# An antibody Fv against a Corynebacterium helix-turn-helix protein

## The covered surface

The binder covered a mixed surface on a helix-turn-helix domain-containing protein from Corynebacterium. The end of one helix offered a glutamate and exposed backbone groups, leucines and isoleucines formed hydrophobic patches nearby, and an acidic loop trailed from another helix. All structures and effects described here came from computation, and none was measured in an experiment.

Target sequence: MTAKKSLTTTIPIAAELLGISVSSAYAAVRDGKFPTKVIQIGGRYVIPTKPLLDLIGLDELPTDDEPKAVA

Starting design: VH: QVQLVQSGAEVKKPGSSVKVSCKASGYTFRKFWIHWVRQAPGQGLEWMGVIRPSKGKTDYNQRFKGRVTITADESTSTAYMELSSLRSEDTAVYYCARSVSPPGWLNYWGQGTLVTVSS VL: DIVMTQTPLSLSVTPGQPASISCRSSRSLVNSKGNTNLHWYLQKPGQSPQLLIYKVSNRQIGVPDRFSGSGSGTDFTLKISRVEAEDVGVYYCSQTVETPITFGQGTKLEIK

The two are predicted to dock like this:
Amino acid sequence: MTAKKSLTTTIPIAAELLGISVSSAYAAVRDGKFPTKVIQIGGRYVIPTKPLLDLIGLDELPTDDEPKAVA
Amino acid sequence: QVQLVQSGAEVKKPGSSVKVSCKASGYTFRKFWIHWVRQAPGQGLEWMGVIRPSKGKTDYNQRFKGRVTITADESTSTAYMELSSLRSEDTAVYYCARSVSPPGWLNYWGQGTLVTVSS
Amino acid sequence: DIVMTQTPLSLSVTPGQPASISCRSSRSLVNSKGNTNLHWYLQKPGQSPQLLIYKVSNRQIGVPDRFSGSGSGTDFTLKISRVEAEDVGVYYCSQTVETPITFGQGTKLEIK
């Protein structure tokens, strides 16, 4: 399996990792209090993955490591 | 949002066992770790052990090894902690809590389950 | 096991005044990746513990900026710049550099 590490992630995923609600994560972004860099592209926010992983102490985003059954 | 909802209070006799449940919602249960931490009345926090639900991998505090069994059911997104051979000093509030990695900080906690052991 | 020692064990503070809580570990809390795995929790009366600060100085989102953490190696401090009524409860430091995860004895903060 060739897995490319995602360079960015989303606010909902970051909220899950940080242990906060999605609404709290969006509020932190709006108030300039989100703990890592946030980039706004159009109407959505993207979170650079590496600074977030460095903050939480992981090498990669957690994945579902049980493969789905082949259809 | 993220929730860890635990089963209700229990009153047990010495020598018996108790099984506390912790139902997770608002996140992908199998991706993260569930810890169990207890707190005797008026006392501090004591870590009991941890499970990664997707792998069934556990690690236990040696103080409880042999008496504690932690399990998880992915189909119901529920973790369980069973403590056997109960003694009066096992009277405590039992918490489940989630971490992203082991060992890792506990970024969300259940509401706690009071277990009272009395004759 | 890594022993975590908090001082003081009890603290009574006038509203608006600062508070400081010390936490010392029996061994370094720096892991193999260079991260320092020292965290702070607050347990308000009648509630579950809640995360305040992770990895020494990182404030959990939703935690007021009057809370700050500092320290290195084995010696750590939690500071509250201006104590408010909602800050009452028991503060615990904790290490996650190895299992078993261990906690300090707790510091009870009260308003006088």

Binder residues carry the prefix H: for the heavy chain or L: for the light chain, and target residues have no prefix. Numbering runs sequentially along each chain and follows no antibody scheme.

In the starting model, CDR-H1 lay against E16 and the acidic loop, while CDR-H3 met the helix end and the side chains of I56 and L58. CDR-L2 covered L55 and the patch around I20, and CDR-L1 reached D59.

## The base of CDR-H3 and the acidic edge

The first mutant changed Y to R at position H:108, where the tyrosine had only grazed G19. This edit was predicted to improve binding greatly and was carried forward. The arginine packed against G19, perhaps because a long, flexible side chain could settle on the exposed glycine backbone more easily than a rigid ring.

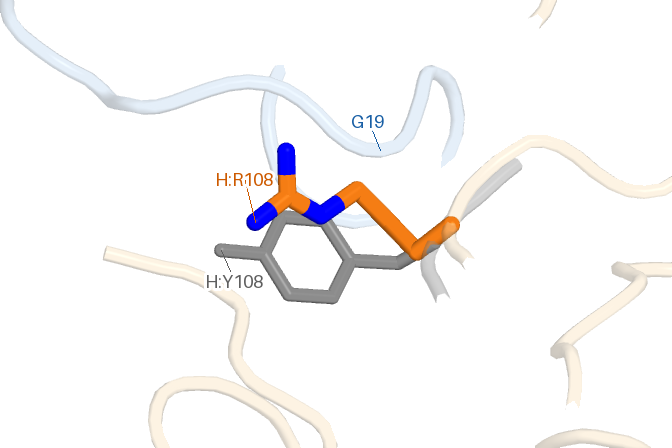
Y to R at H:108 beside G19, with the old side chain in gray, the new one in orange and target residues in blue. The close-ups each come from a single predicted structure, whose polar contacts are dashed; the text counts only contacts that most of the models share.

The next mutant combined K to Y at position H:31 with W to F at position H:33. The lysine had formed a salt bridge with E16 and rested on P62, whereas the tryptophan had no consistent target contact. Relative to the best design so far, the pair was predicted to impair binding severely. The complex could not be modelled with confidence. Loss of the salt bridge was a plausible cause, although this mutant did not separate the edits.

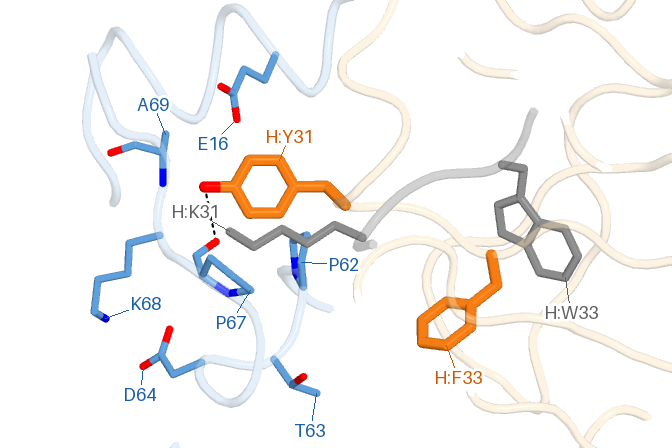
K to Y at H:31 and W to F at H:33, shown with E16, P62 and nearby loop residues.

An edit of R to S at position H:30 shortened a side chain that had lain against D64. Predicted binding was essentially unchanged, and the arginine stayed. The serine only brushed D64, and H:R52 lost its contact with P67, suggesting that these peripheral contacts contributed little.

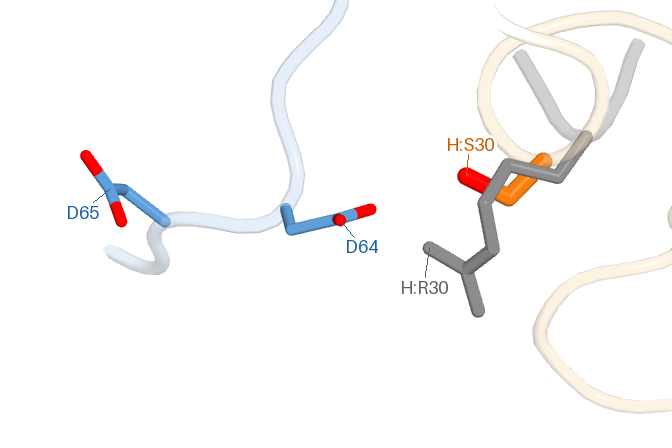
R to S at H:30, near D64 and D65.

## Around the helix end and the I20 patch

Changing I to R at position L:61 replaced a side chain nestled among I20, S24, A28, F34 and P35. Binding was predicted to be strongly impaired, and no reliable pose emerged. This largely nonpolar patch probably could not compensate for stripping water from a charged group.

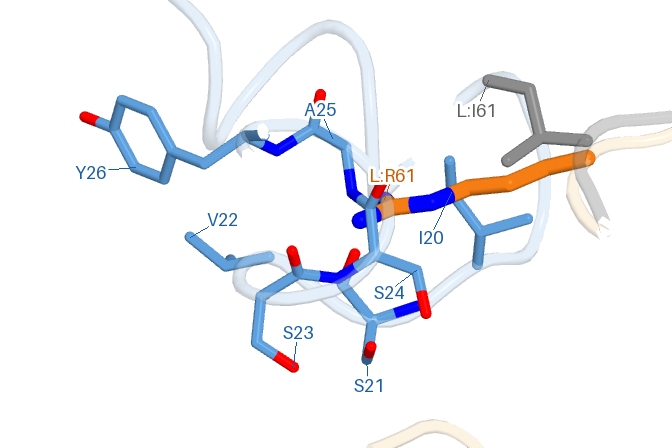
I to R at L:61, overlaid on the earlier design's pose, with I20 through Y26.

Another mutant carried T to N at position H:28. The threonine had hydrogen-bonded to E16 through both its backbone and its side chain. The edit made no appreciable difference to predicted binding and was not kept. Asparagine preserved the backbone bond, while the side-chain bond and the contact of H:R52 with P67 disappeared. The threonine hydroxyl therefore seemed dispensable.

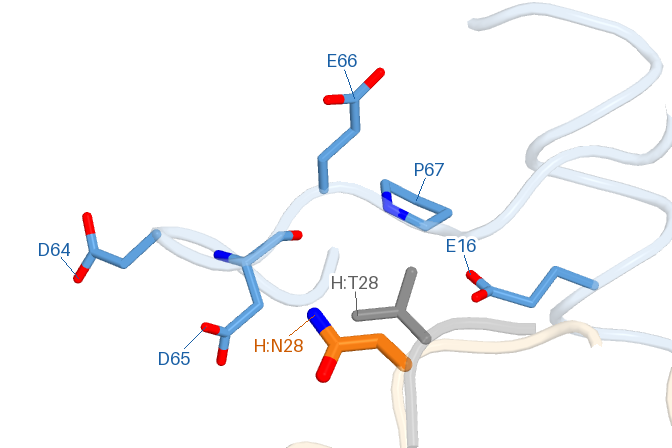
T to N at H:28, with E16 and D64 through P67.

With Q to F at position L:60, a ring replaced an amide that had hydrogen-bonded to the L18 backbone. A large impairment of binding was predicted, and the binder's placement became uncertain. A phenylalanine side chain cannot supply that bond, and its bulk may also have fitted poorly.

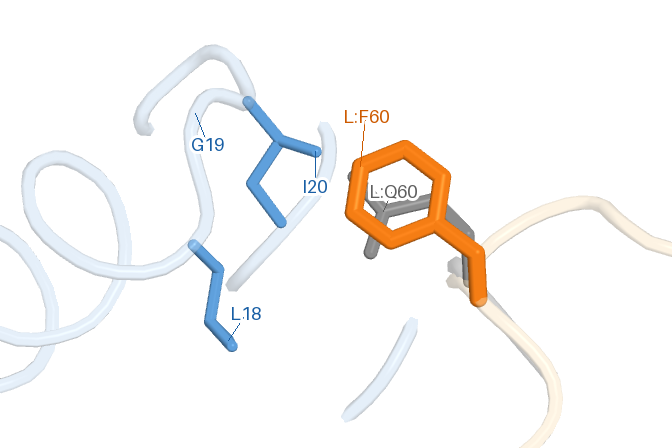
Q to F at L:60, beside L18, G19 and I20.

## The salt bridges to D59 and E16

The edit K to Y at position L:33 removed a lysine that had paired with D59 and touched V70. It was predicted to impair binding markedly. There was no dependable model of the new contacts, but a neutral ring could not have reproduced the charge pairing, which may explain the loss.

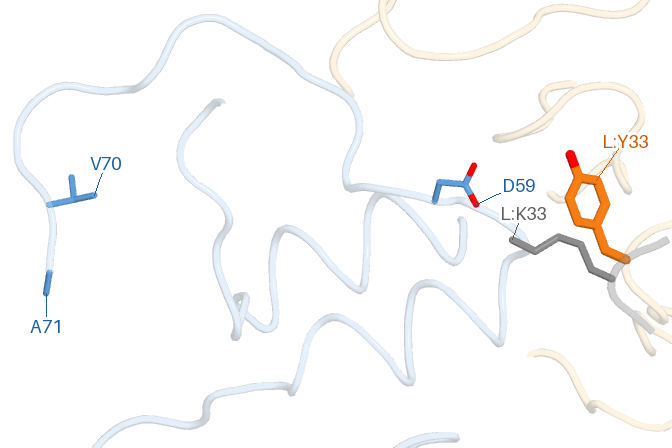
K to Y at L:33, with D59, V70 and A71.

K to T at position H:31 altered, on its own, the lysine that met E16 and P62. Predicted binding was again severely impaired, with no well-defined complex. Both replacements tried here lacked the positive charge, consistent with an important role for the salt bridge to E16.

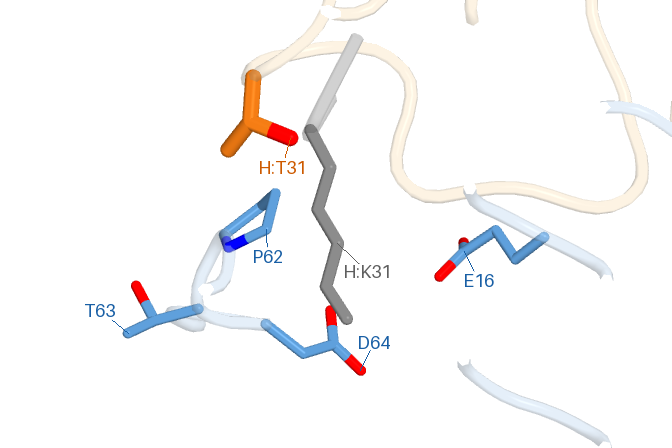
K to T at H:31, with E16, P62, T63 and D64.

## CDR-H3 at the centre of the interface

One mutant joined Y to A at position H:27 with N to K at position H:107. The tyrosine had leaned on E16, and the asparagine had hydrogen-bonded to the L17 backbone while touching G19. Together the edits were predicted to impair binding greatly. The pose was unresolved, and the cause could have been lost aromatic packing, a poorly placed lysine or both.

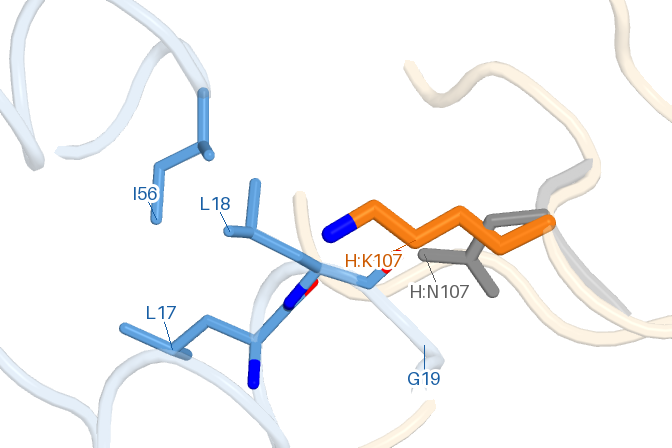
N to K at H:107, overlaid on the earlier design's pose, with L17, L18, G19 and I56.

R to S at position H:98 was then paired with K to L at position L:33. The arginine had bonded to the E16 backbone, and the lysine had contacted D59 and V70. The prediction was a sharp impairment of binding, without a trustworthy pose. Because replacing L:K33 alone had already been costly, the serine could not be assigned an effect of its own.

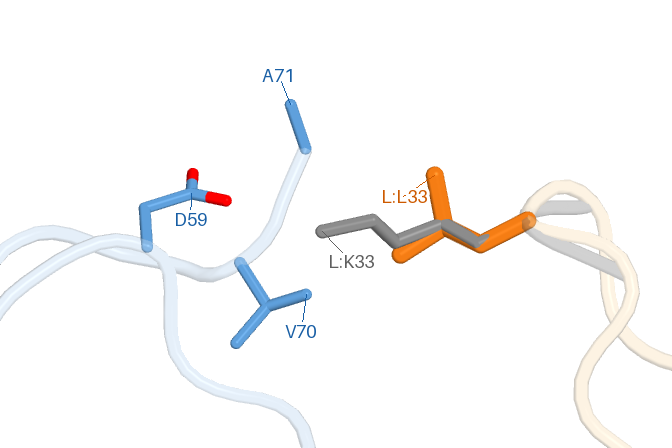
K to L at L:33, overlaid on the earlier design's pose, with D59, V70 and A71.

V to W at position H:100 enlarged a residue that had sat against L17 and L58. This too was predicted to impair binding heavily. No convincing arrangement of the complex was found, possibly because the space between the leucines was too small for an indole ring.

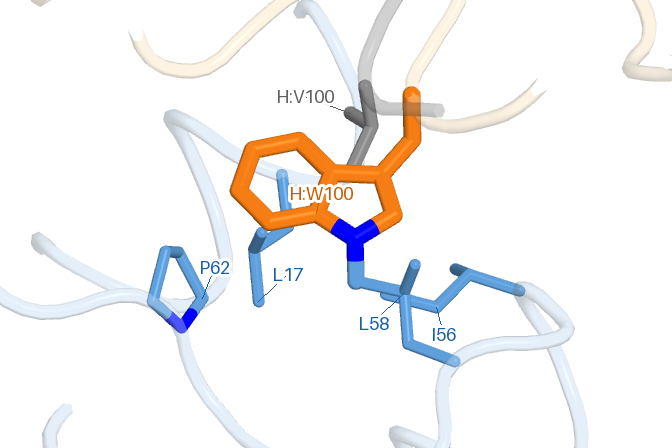
V to W at H:100, among L17, I56, L58 and P62.

## The backbone from L17 to G19

Q to E at position L:60 exchanged the amide bonded to the L18 backbone for a carboxylate of similar size. Binding was predicted to be impaired. The glutamate only skimmed L18 and I20, probably because it could not donate a hydrogen bond to a backbone carbonyl. Elsewhere, H:V2 reached G19 and H:R98 bonded to the L17 backbone, but H:K31 lost P62 and L:I61 lost F34.

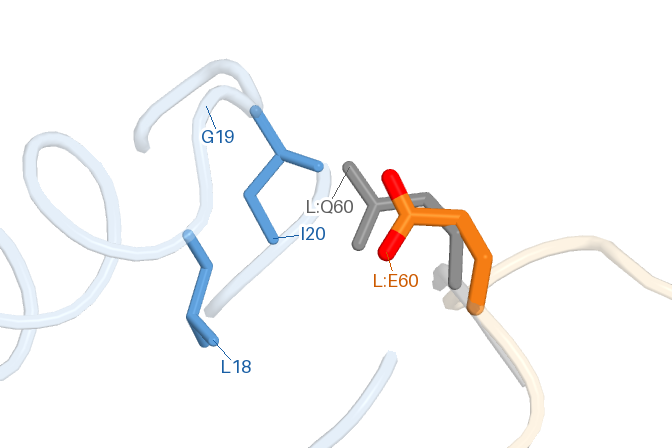
Q to E at L:60, beside L18, G19 and I20.

N to Q at position H:107 lengthened the amide that had engaged the L17 backbone and G19. The edit was predicted to improve binding, and it joined H:R108 in the best design so far. Glutamine kept the same partners, while H:V2 gained contact with G19 and H:R52 parted from P67. The extra methylene may have eased the hydrogen-bond geometry, although the contacts alone did not explain the gain.

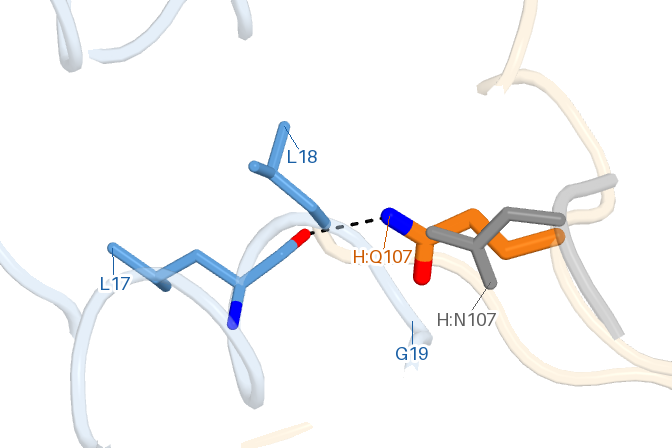
N to Q at H:107, beside L17, L18 and G19.

On this background, Q to Y at position L:60 again replaced the partner of the L18 backbone. The mutant was predicted to impair binding substantially. Yet the tyrosine bonded to the backbone of L18 and G19 and packed against I20. H:Q107 also gained a bond to the L18 backbone, but both it and H:R108 lost their packing on G19. The ring may thus have made its contacts at the expense of the heavy chain's fit.

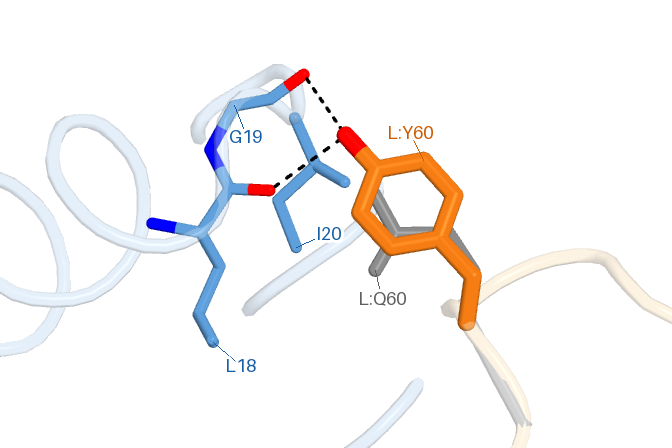
Q to Y at L:60, beside L18, G19 and I20.

## The light-chain flank

A further mutant combined R to K at position H:98 with K to Y at position L:55. The arginine had bonded to the E16 backbone, while the light-chain lysine had bonded to the backbone of D54 and L55 and rested on the latter. An improvement in binding was predicted, and both edits were carried forward.

H:K98 preserved the bond to E16, and L:Y55 bonded to the I56 backbone while lying across I56 and G57. H:V100 gained packing on L58, H:F32 replaced H:K31 against P62, and H:V2 left G19. A ring that could both pack and hydrogen-bond may have suited this helix end, but neither edit was tested alone.

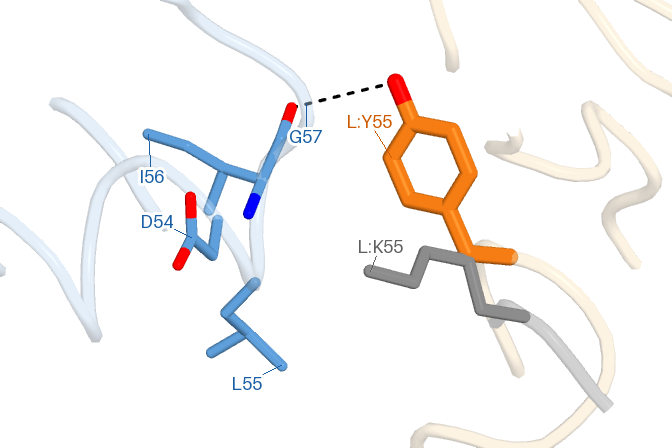
K to Y at L:55, with target residues D54, L55, I56 and G57.

S to N at position L:32 changed a residue with no persistent target contact. Predicted binding stayed about level, and the serine was retained. The asparagine likewise found no lasting partner, which probably accounted for the lack of effect.

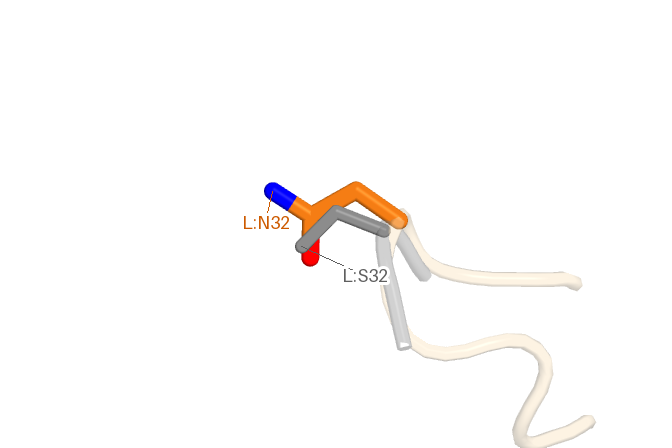
S to N at L:32, with no target residue close enough to be drawn.

## The interface as a whole

The best design overall carried Y to R at H:108, N to Q at H:107, R to K at H:98 and K to Y at L:55. Together these edits were predicted to improve binding greatly over the start, and the interface was modelled with confidence.

Final design: VH: QVQLVQSGAEVKKPGSSVKVSCKASGYTFRKFWIHWVRQAPGQGLEWMGVIRPSKGKTDYNQRFKGRVTITADESTSTAYMELSSLRSEDTAVYYCAKSVSPPGWLQRWGQGTLVTVSS VL: DIVMTQTPLSLSVTPGQPASISCRSSRSLVNSKGNTNLHWYLQKPGQSPQLLIYYVSNRQIGVPDRFSGSGSGTDFTLKISRVEAEDVGVYYCSQTVETPITFGQGTKLEIK

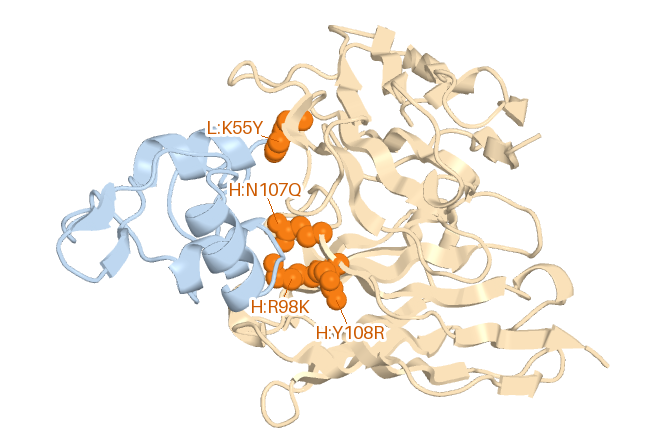
The final complex, with the target in pale blue, the binder in pale orange and side chains that differ from the start as orange spheres.

The predictions favored hydrogen-bond donors fitted to the exposed backbone from E16 to L18: lysine or arginine at H:98, and glutamine at H:107 and L:60. They preferred arginine to tyrosine at H:108, although its packing on G19 was not evident in the final model. Lysines at H:31 and L:33 supplied the favored charges opposite E16 and D59. Aliphatic side chains suited the hydrophobic patches, with valine at H:100 and isoleucine at L:61, and tyrosine at L:55 was favored in combination with H:K98.

The edits tried at H:28, H:30 and L:32 mattered little. The predictions argued against neutral replacements for H:K31 or L:K33, a bulky ring at H:100, arginine at L:61, and acidic or aromatic residues at L:60, even when the replacement made new contacts of its own.